# Editing a minibinder against a GCN5-related N-acetyltransferase

The target is a GCN5-related N-acetyltransferase from Eubacteriales.

Target sequence: MLKGMIINMDNNEQKSSMNTEEEINISIEVLEAKHEDMLLKIFKESRQDLTWISGITEEQKESIIAQQFMMEQQQLMEMYPEAQLNIITMHGKPIGRLYIYYGKTVDRILEIGLLEEYRGRGIGRKIVTTVIENAVEKKKTVSLQVAWFNQGAYAFYEKLGFKVVENKGIAYEMKCIP

Starting binder sequence: SEAEMIDELEKTIKAGKPDSPAGKRQLAHHREIRRLSEEFERVAAAGGDDAEQRVFQLAQQIANNYNEYWFIARFE

Every structure and every effect of an edit described here is computed, not measured.

## Around the target's Trp148, Ile170 and Gln145

The first round makes Thr12Gln/Tyr69Ile in the binder. Thr12 rests against the target's Trp148 and Ile170, and Tyr69 also meets that isoleucine. Does predicted binding go up, go down or stay flat?

Up, and both edits are carried forward into the best design so far. Gln12 keeps both partners, while Ile69 only grazes target Ile170. These contacts do not explain the gain, and neither edit can take the credit alone.

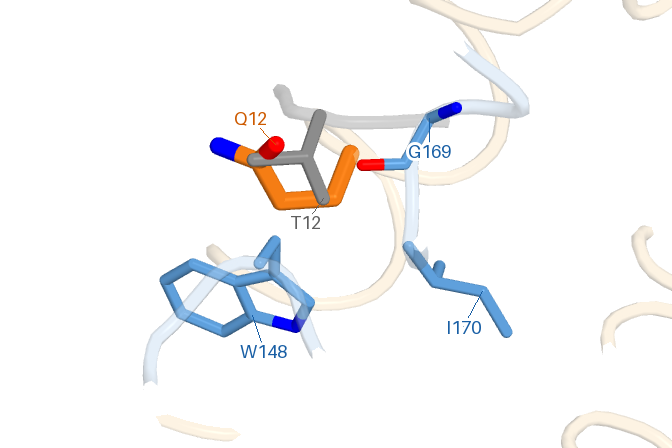
Thr12Gln beside target Trp148, Gly169 and Ile170, with the old side chain gray, the new one orange and target residues blue. Throughout, dashed lines are the polar contacts of just the one model drawn; some don't hold up in repeat predictions, and the text doesn't count them.

Binder Glu52 brushes the target's Thr57 and Gln60, while binder Arg74 forms salt bridges with the target's Glu72 and Glu111. How does binding shift, if at all, with Glu52Lys/Arg74Tyr?

It is not predicted to shift, so neither edit is kept. Lys52 stays peripheral, and Tyr74 lies against target Leu2, Arg108, Leu110 and Gln145. The ring's packing may compensate for the lost charge pairs.

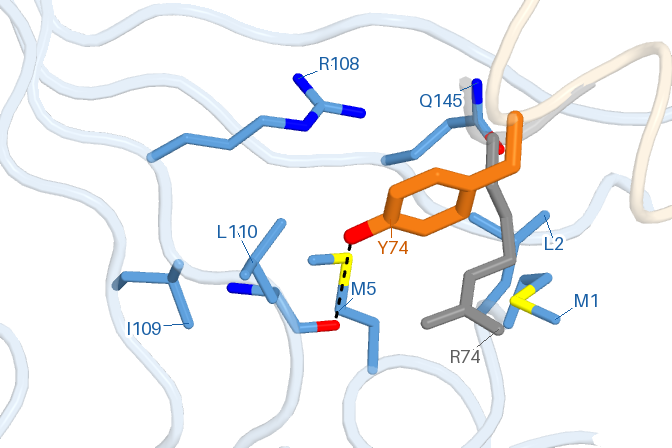
Arg74Tyr with target residues including Leu2, Arg108, Leu110 and Gln145.

Binder Glu8 leans on target Trp148, and binder Ala73 touches target Ile170 and makes a backbone hydrogen bond to target Lys168. Is binding diminished by Glu8Trp/Ala73Trp?

No, modelled binding is about the same, and the pair is set aside. Trp73 reaches the target's Ala147, Phe149 and Ile170, and its backbone bond moves to target Gln145. Trp8 still meets target Trp148, but binder Trp70 loses that contact, so gains and losses may cancel.

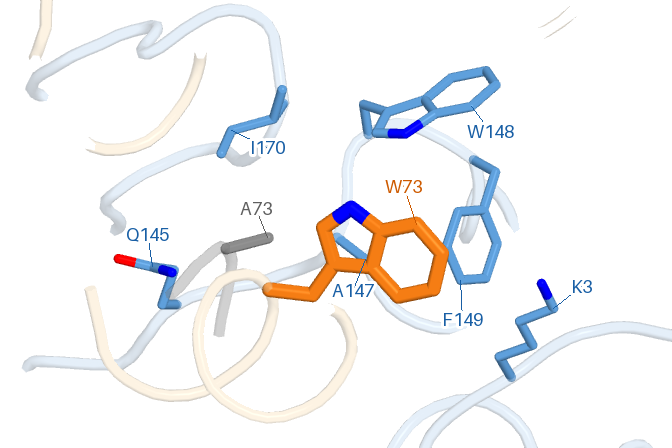
Ala73Trp near target Gln145, Ala147, Phe149 and Ile170, with the old binder laid onto the new pose.

Phe56Leu/Trp70Met removes two binder aromatics: Phe56 contacts the target's Gln60 and Ile64, and Trp70 spans its Ala147, Trp148, Phe149 and Ile170. Is the result up, down or flat?

Flat, by prediction, and the best design so far stands. Leu56 retains target Gln60, and Met70 sits against target Arg47 and Phe149. Smaller hydrophobic side chains appear adequate at both positions.

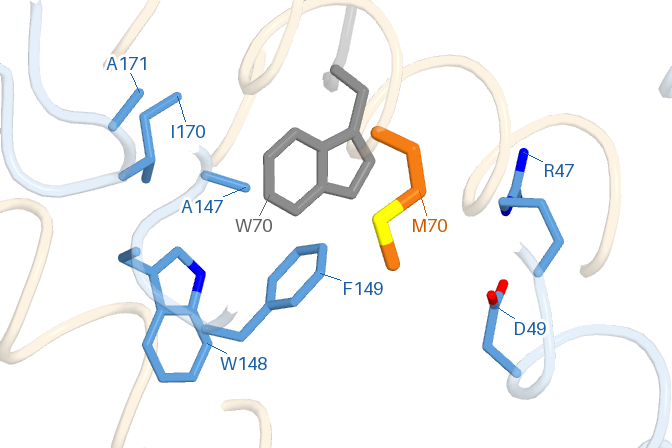
Trp70Met with target residues including Arg47, Trp148, Phe149 and Ile170.

## Along the target's Trp52 to Ile64 stretch

Binder Ala59 only just reaches the target's Ile64. Which way, if any, does Ala59Met move binding?

Predicted binding shifts downward, so alanine stays. Met59 touches more of the target, at Ile53, Ile56 and Ile64, yet binder Gln12 loses its hold on target Trp148 and Ile170. The longer side chain probably acts as a wedge, disturbing the fit farther away.

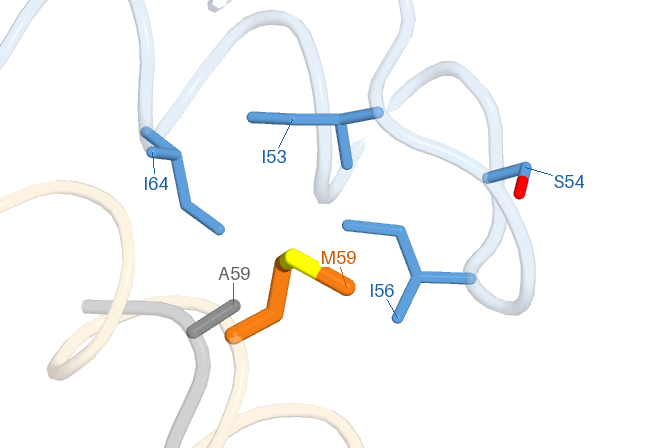
Ala59Met among target Ile53, Ser54, Ile56 and Ile64.

The binder's Met5 has no lasting contact with the target at this stage. Does Met5Gln weaken binding?

No, computed binding is essentially unchanged, and the edit is not kept. Gln5 merely skims target Trp52, probably too lightly for the added polarity to matter.

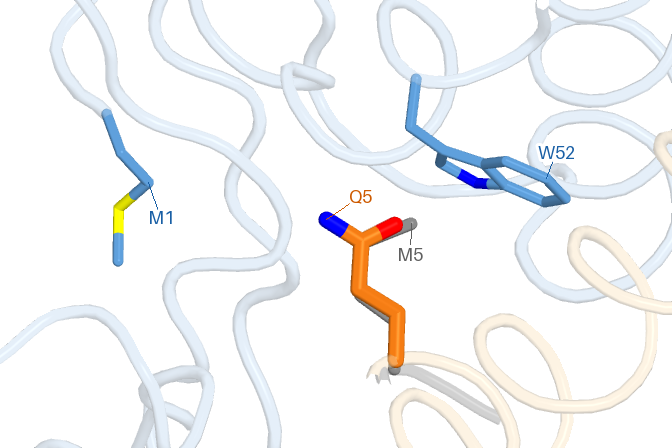
The binder's Met5Gln with target Met1 and Trp52.

This round makes Glu8Ala/Ala59Leu, where binder Glu8 rests on target Trp148 and binder Ala59 grazes target Ile64. Does binding rise, fall or hold level?

It is predicted to fall, and both edits are dropped. Ala8 loses touch with the target, Leu59 meets target Ile56, and binder Trp70 parts from target Ala147 and Trp148. Either edit could contribute, but the result agrees with Ala59Met in suggesting little room at position 59.

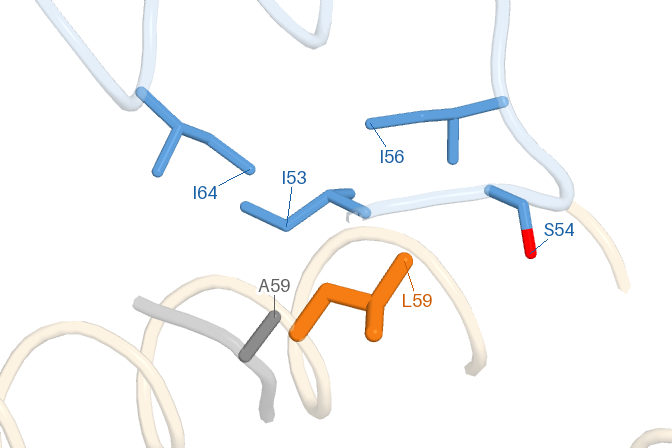
Ala59Leu among target Ile53, Ser54, Ile56 and Ile64.

## Near the target's Glu166 and Phe149

Binder Lys17 and Ile69 make only glancing contact, with target Glu166 and Ile170 respectively. How does binding respond to Lys17Arg/Ile69Val?

The prediction hardly moves, so the pair is left behind. Arg17 gains a salt bridge to target Glu166, while Val69 has no steady partner. A charge pair on a loop may be worth little in competition with water, or losses elsewhere may offset it.

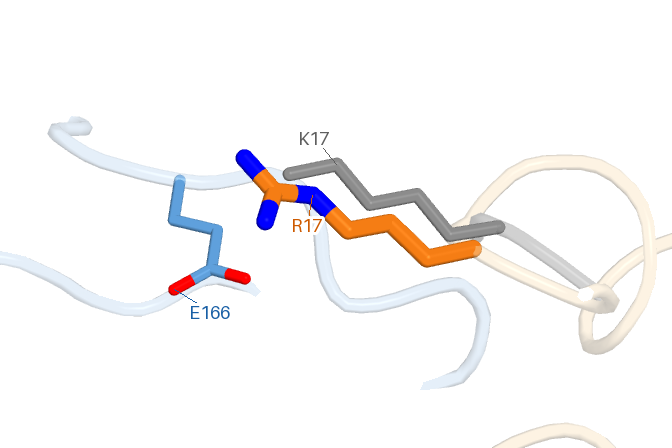
Lys17Arg beside target Glu166.

Binder Tyr66 has no regular target partner, and binder Ala73 still contacts the target's Lys168 and Ile170. Is binding diminished in the Tyr66Leu/Ala73Phe variant?

No, predicted binding is enhanced, and this becomes the best design so far. Leu66 lightly touches target Arg47, Asp49 and Leu50. Phe73 settles against target Phe149 and Ile170, with a backbone hydrogen bond to target Gln145. A ring plausibly suits this hydrophobic patch, but Trp73 made similar contacts without a gain, so ring size or the accompanying edits may matter.

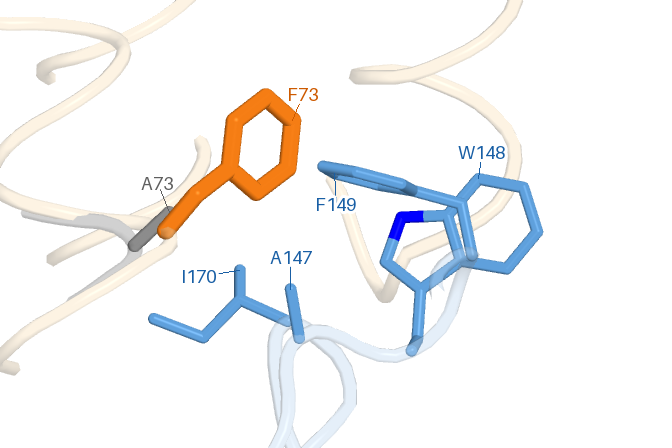
Ala73Phe near target Ala147, Trp148, Phe149 and Ile170, with the old binder laid onto the new pose.

## The binder's third helix and tail

Binder Val55 skims the target's Gly55 and Ile56, and binder Ala63 sits against target Gln68. Does Val55Tyr/Ala63Leu send binding up, send it down or leave it flat?

Far down, in the prediction, and the edits are discarded. The binder can no longer be placed reliably, so there are no new contacts to interpret. Crowding is a possible cause, since both side chains grow.

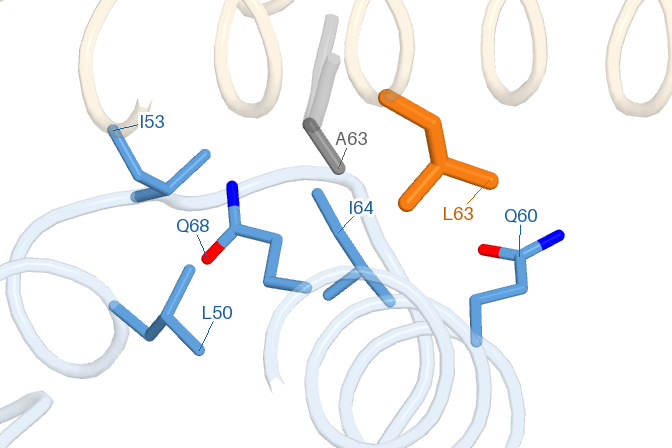
Ala63Leu with target Leu50, Ile53, Gln60, Ile64 and Gln68.

The binder's terminal Glu76 touches target Met79 and makes a backbone hydrogen bond to target Lys168. Does binding shift with Glu76His?

No real shift is predicted, and glutamate stays. His76 loses the methionine contact but keeps the backbone bond, suggesting that the side chain matters little here.

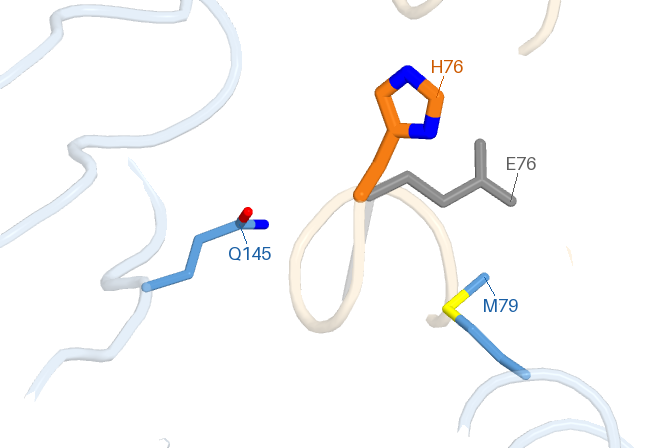
Glu76His with target Met79 and Gln145.

Binder Ala15 now rests on target Trp148, and binder Ala63 on target Gln68. Does binding suffer with Ala15Leu/Ala63Ser?

Yes, modelled binding is greatly diminished, so both alanines remain. Leu15 leaves target Trp148 and scarcely reaches target Gly169, and binder Gln12 loses its backbone bond to that tryptophan. Ser63 still meets target Gln68. Leucine may be too bulky, or serine's hydroxyl may sit poorly in a tight, partly hydrophobic space.

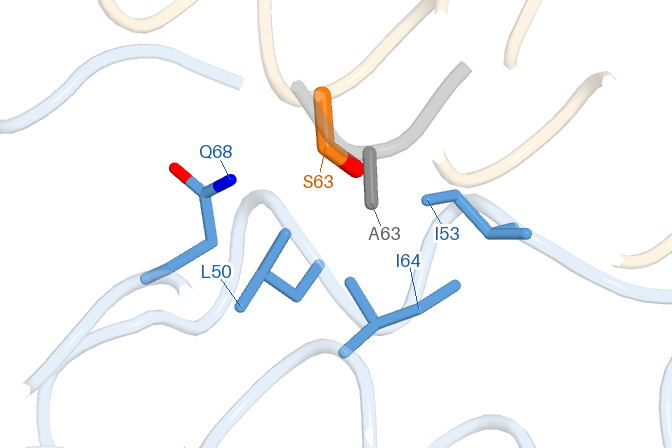
Ala63Ser among target Leu50, Ile53, Ile64 and Gln68.

Binder Phe56 contacts the target's Gln60 and Ile64, and binder Trp70 now lies against its Arg47, Asp49 and Phe149. Is binding up, down or flat with Phe56Leu/Trp70Arg?

Down, as computed, and neither edit is kept. Leu56 again keeps only target Gln60. Arg70 forms a salt bridge with target Glu72 but comes close to the positive target residues Arg47 and Arg97, and the binder shifts position. Since Phe56Leu was tolerated earlier alongside Met70, charge repulsion is the likelier cause.

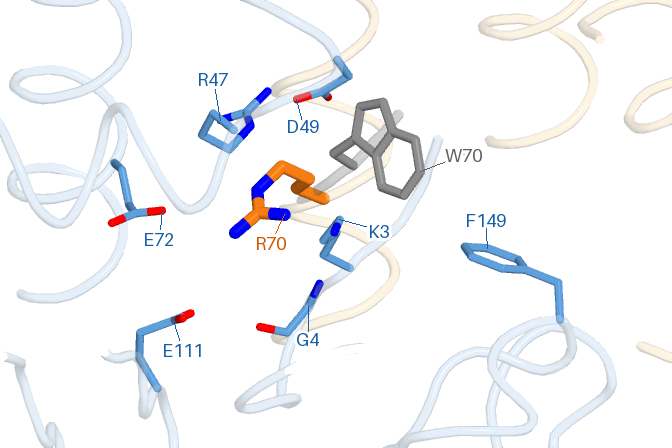
Trp70Arg with target residues including Arg47, Asp49, Glu72 and Phe149.

Binder Ile72 brushes target Gln145 and Ile170, while binder Phe75 presses against target Glu72 and Leu76. Which way, if any, does Ile72Trp/Phe75Ile move binding?

It is expected to shift downward, so the best design so far stands. Both new side chains meet target Met79, and Ile75 also reaches target Tyr80, but binder Gln12 and Ala15 lose contacts with target Trp148. Redistributing bulk here may loosen the first helix's grip.

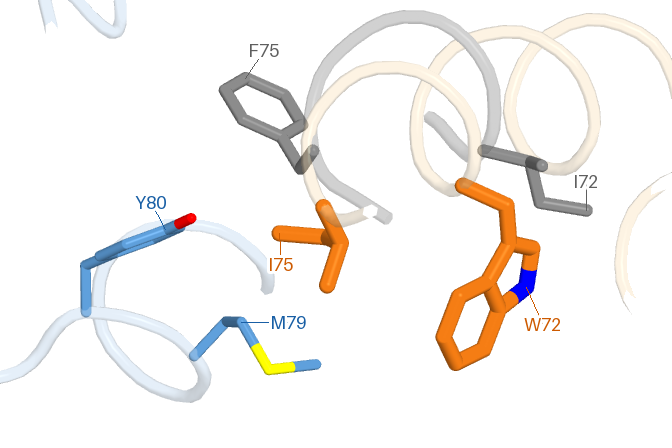
Ile72Trp/Phe75Ile beside target Met79 and Tyr80, with the old binder laid onto the new pose.

Binder Ala22 just reaches target Ile170, and binder Ala63 lies against target Gln68. Is binding reduced by Ala22Gly/Ala63Val?

Yes, predicted binding drops sharply, and the pair is rejected. Gly22 has no steady contact. Val63 touches target Leu50, Ile53, Ile64 and Gln68, yet binder Gln12 and Lys17 lose hydrogen bonds to the target. All three replacements of Ala63 fare badly, which points to a space sized for a methyl group, although each comes with a second edit.

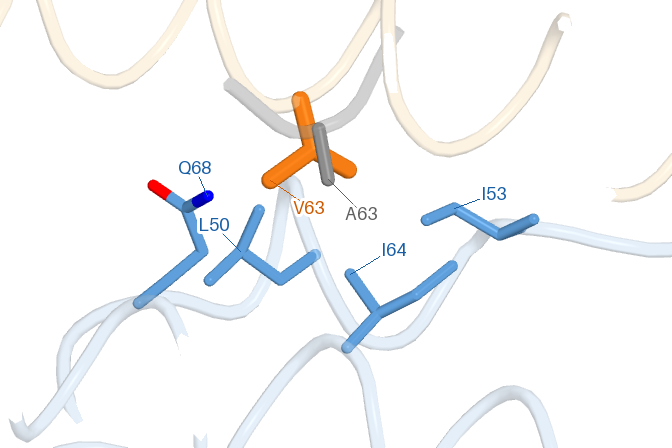
Ala63Val among target Leu50, Ile53, Ile64 and Gln68.

## Beside the target's Ser54 and Trp52

Binder Phe40, on the second helix, lies across the target's loop of Ser54, Gly55 and Ile56. Does binding go up, go down or stay flat with Phe40Lys?

Up, by prediction, and the edit joins the best design so far. Lys40 hydrogen-bonds to both the backbone and the side chain of target Ser54, and binder Glu2 gains a bond to that backbone. The loop's oxygen atoms seem better served by a hydrogen-bond donor than by a nonpolar ring.

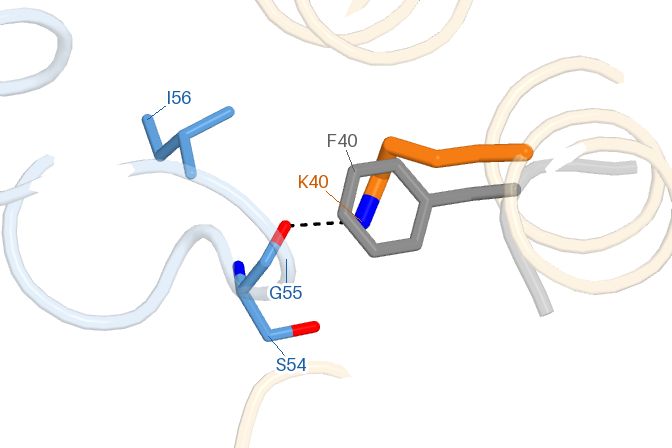
Phe40Lys beside target Ser54, Gly55 and Ile56.

In this round, binder Met5 starts out against the target's Asp49 and Trp52. How does binding shift, if at all, with Met5Tyr?

Modelled binding stays about level, and methionine is retained. Tyr5 has the same two partners, so its ring apparently adds little.

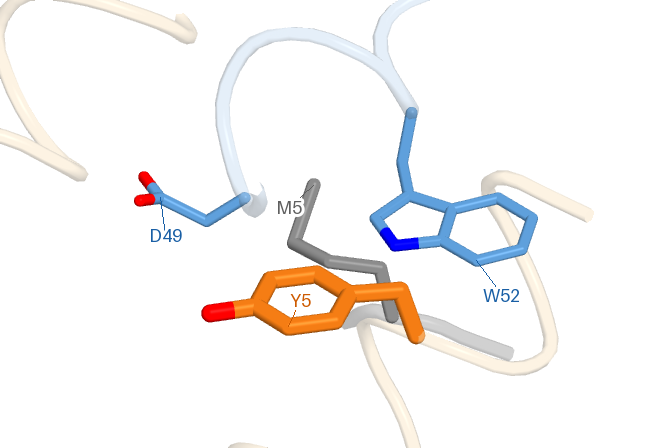
Met5Tyr beside target Asp49 and Trp52.

## The whole interface

The best design overall carries Thr12Gln/Phe40Lys/Tyr66Leu/Tyr69Ile/Ala73Phe. It is predicted to bind far better than the start, with a confidently modelled interface.

Final binder sequence: SEAEMIDELEKQIKAGKPDSPAGKRQLAHHREIRRLSEEKERVAAAGGDDAEQRVFQLAQQIANNLNEIWFIFRFE

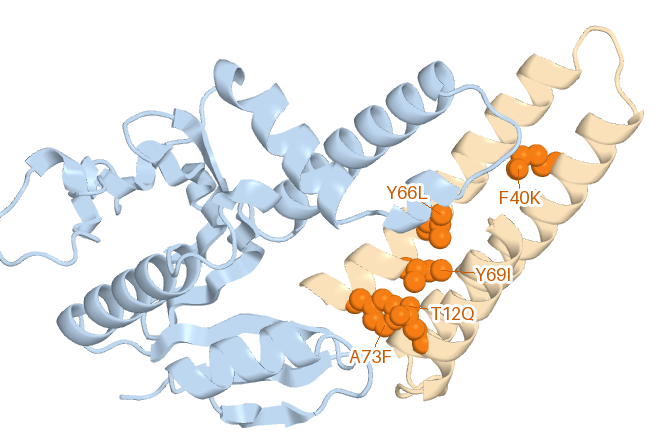
The final complex, with the target pale blue, the binder pale orange and side chains that differ from the start as orange spheres.

What does this target want from a binder? The predictions favor an interface carried mainly by the third helix. Binder Trp70 and Phe73 cover target Phe149, and binder Phe71 and Phe75 cover target Leu76. Binder Gln60, Asn64 and Glu68, all left unedited, hydrogen-bond to target Gln67, Gln68 and Gln75 respectively. On the flanks, binder Gln12 and Ala15 hold target Trp148, and a lysine at binder position 40 bonds to target Ser54, the only gain traced to a single edit.

The predictions also favor hydrophobic side chains at binder positions 66, 70 and 73, and alanine at 59 and 63. They argue against enlarging either alanine, placing a positive charge at position 70 near the target's arginines, or moving bulk from position 75 to 72. Extra local contacts appear to be of little use when they cost the binder its fit elsewhere.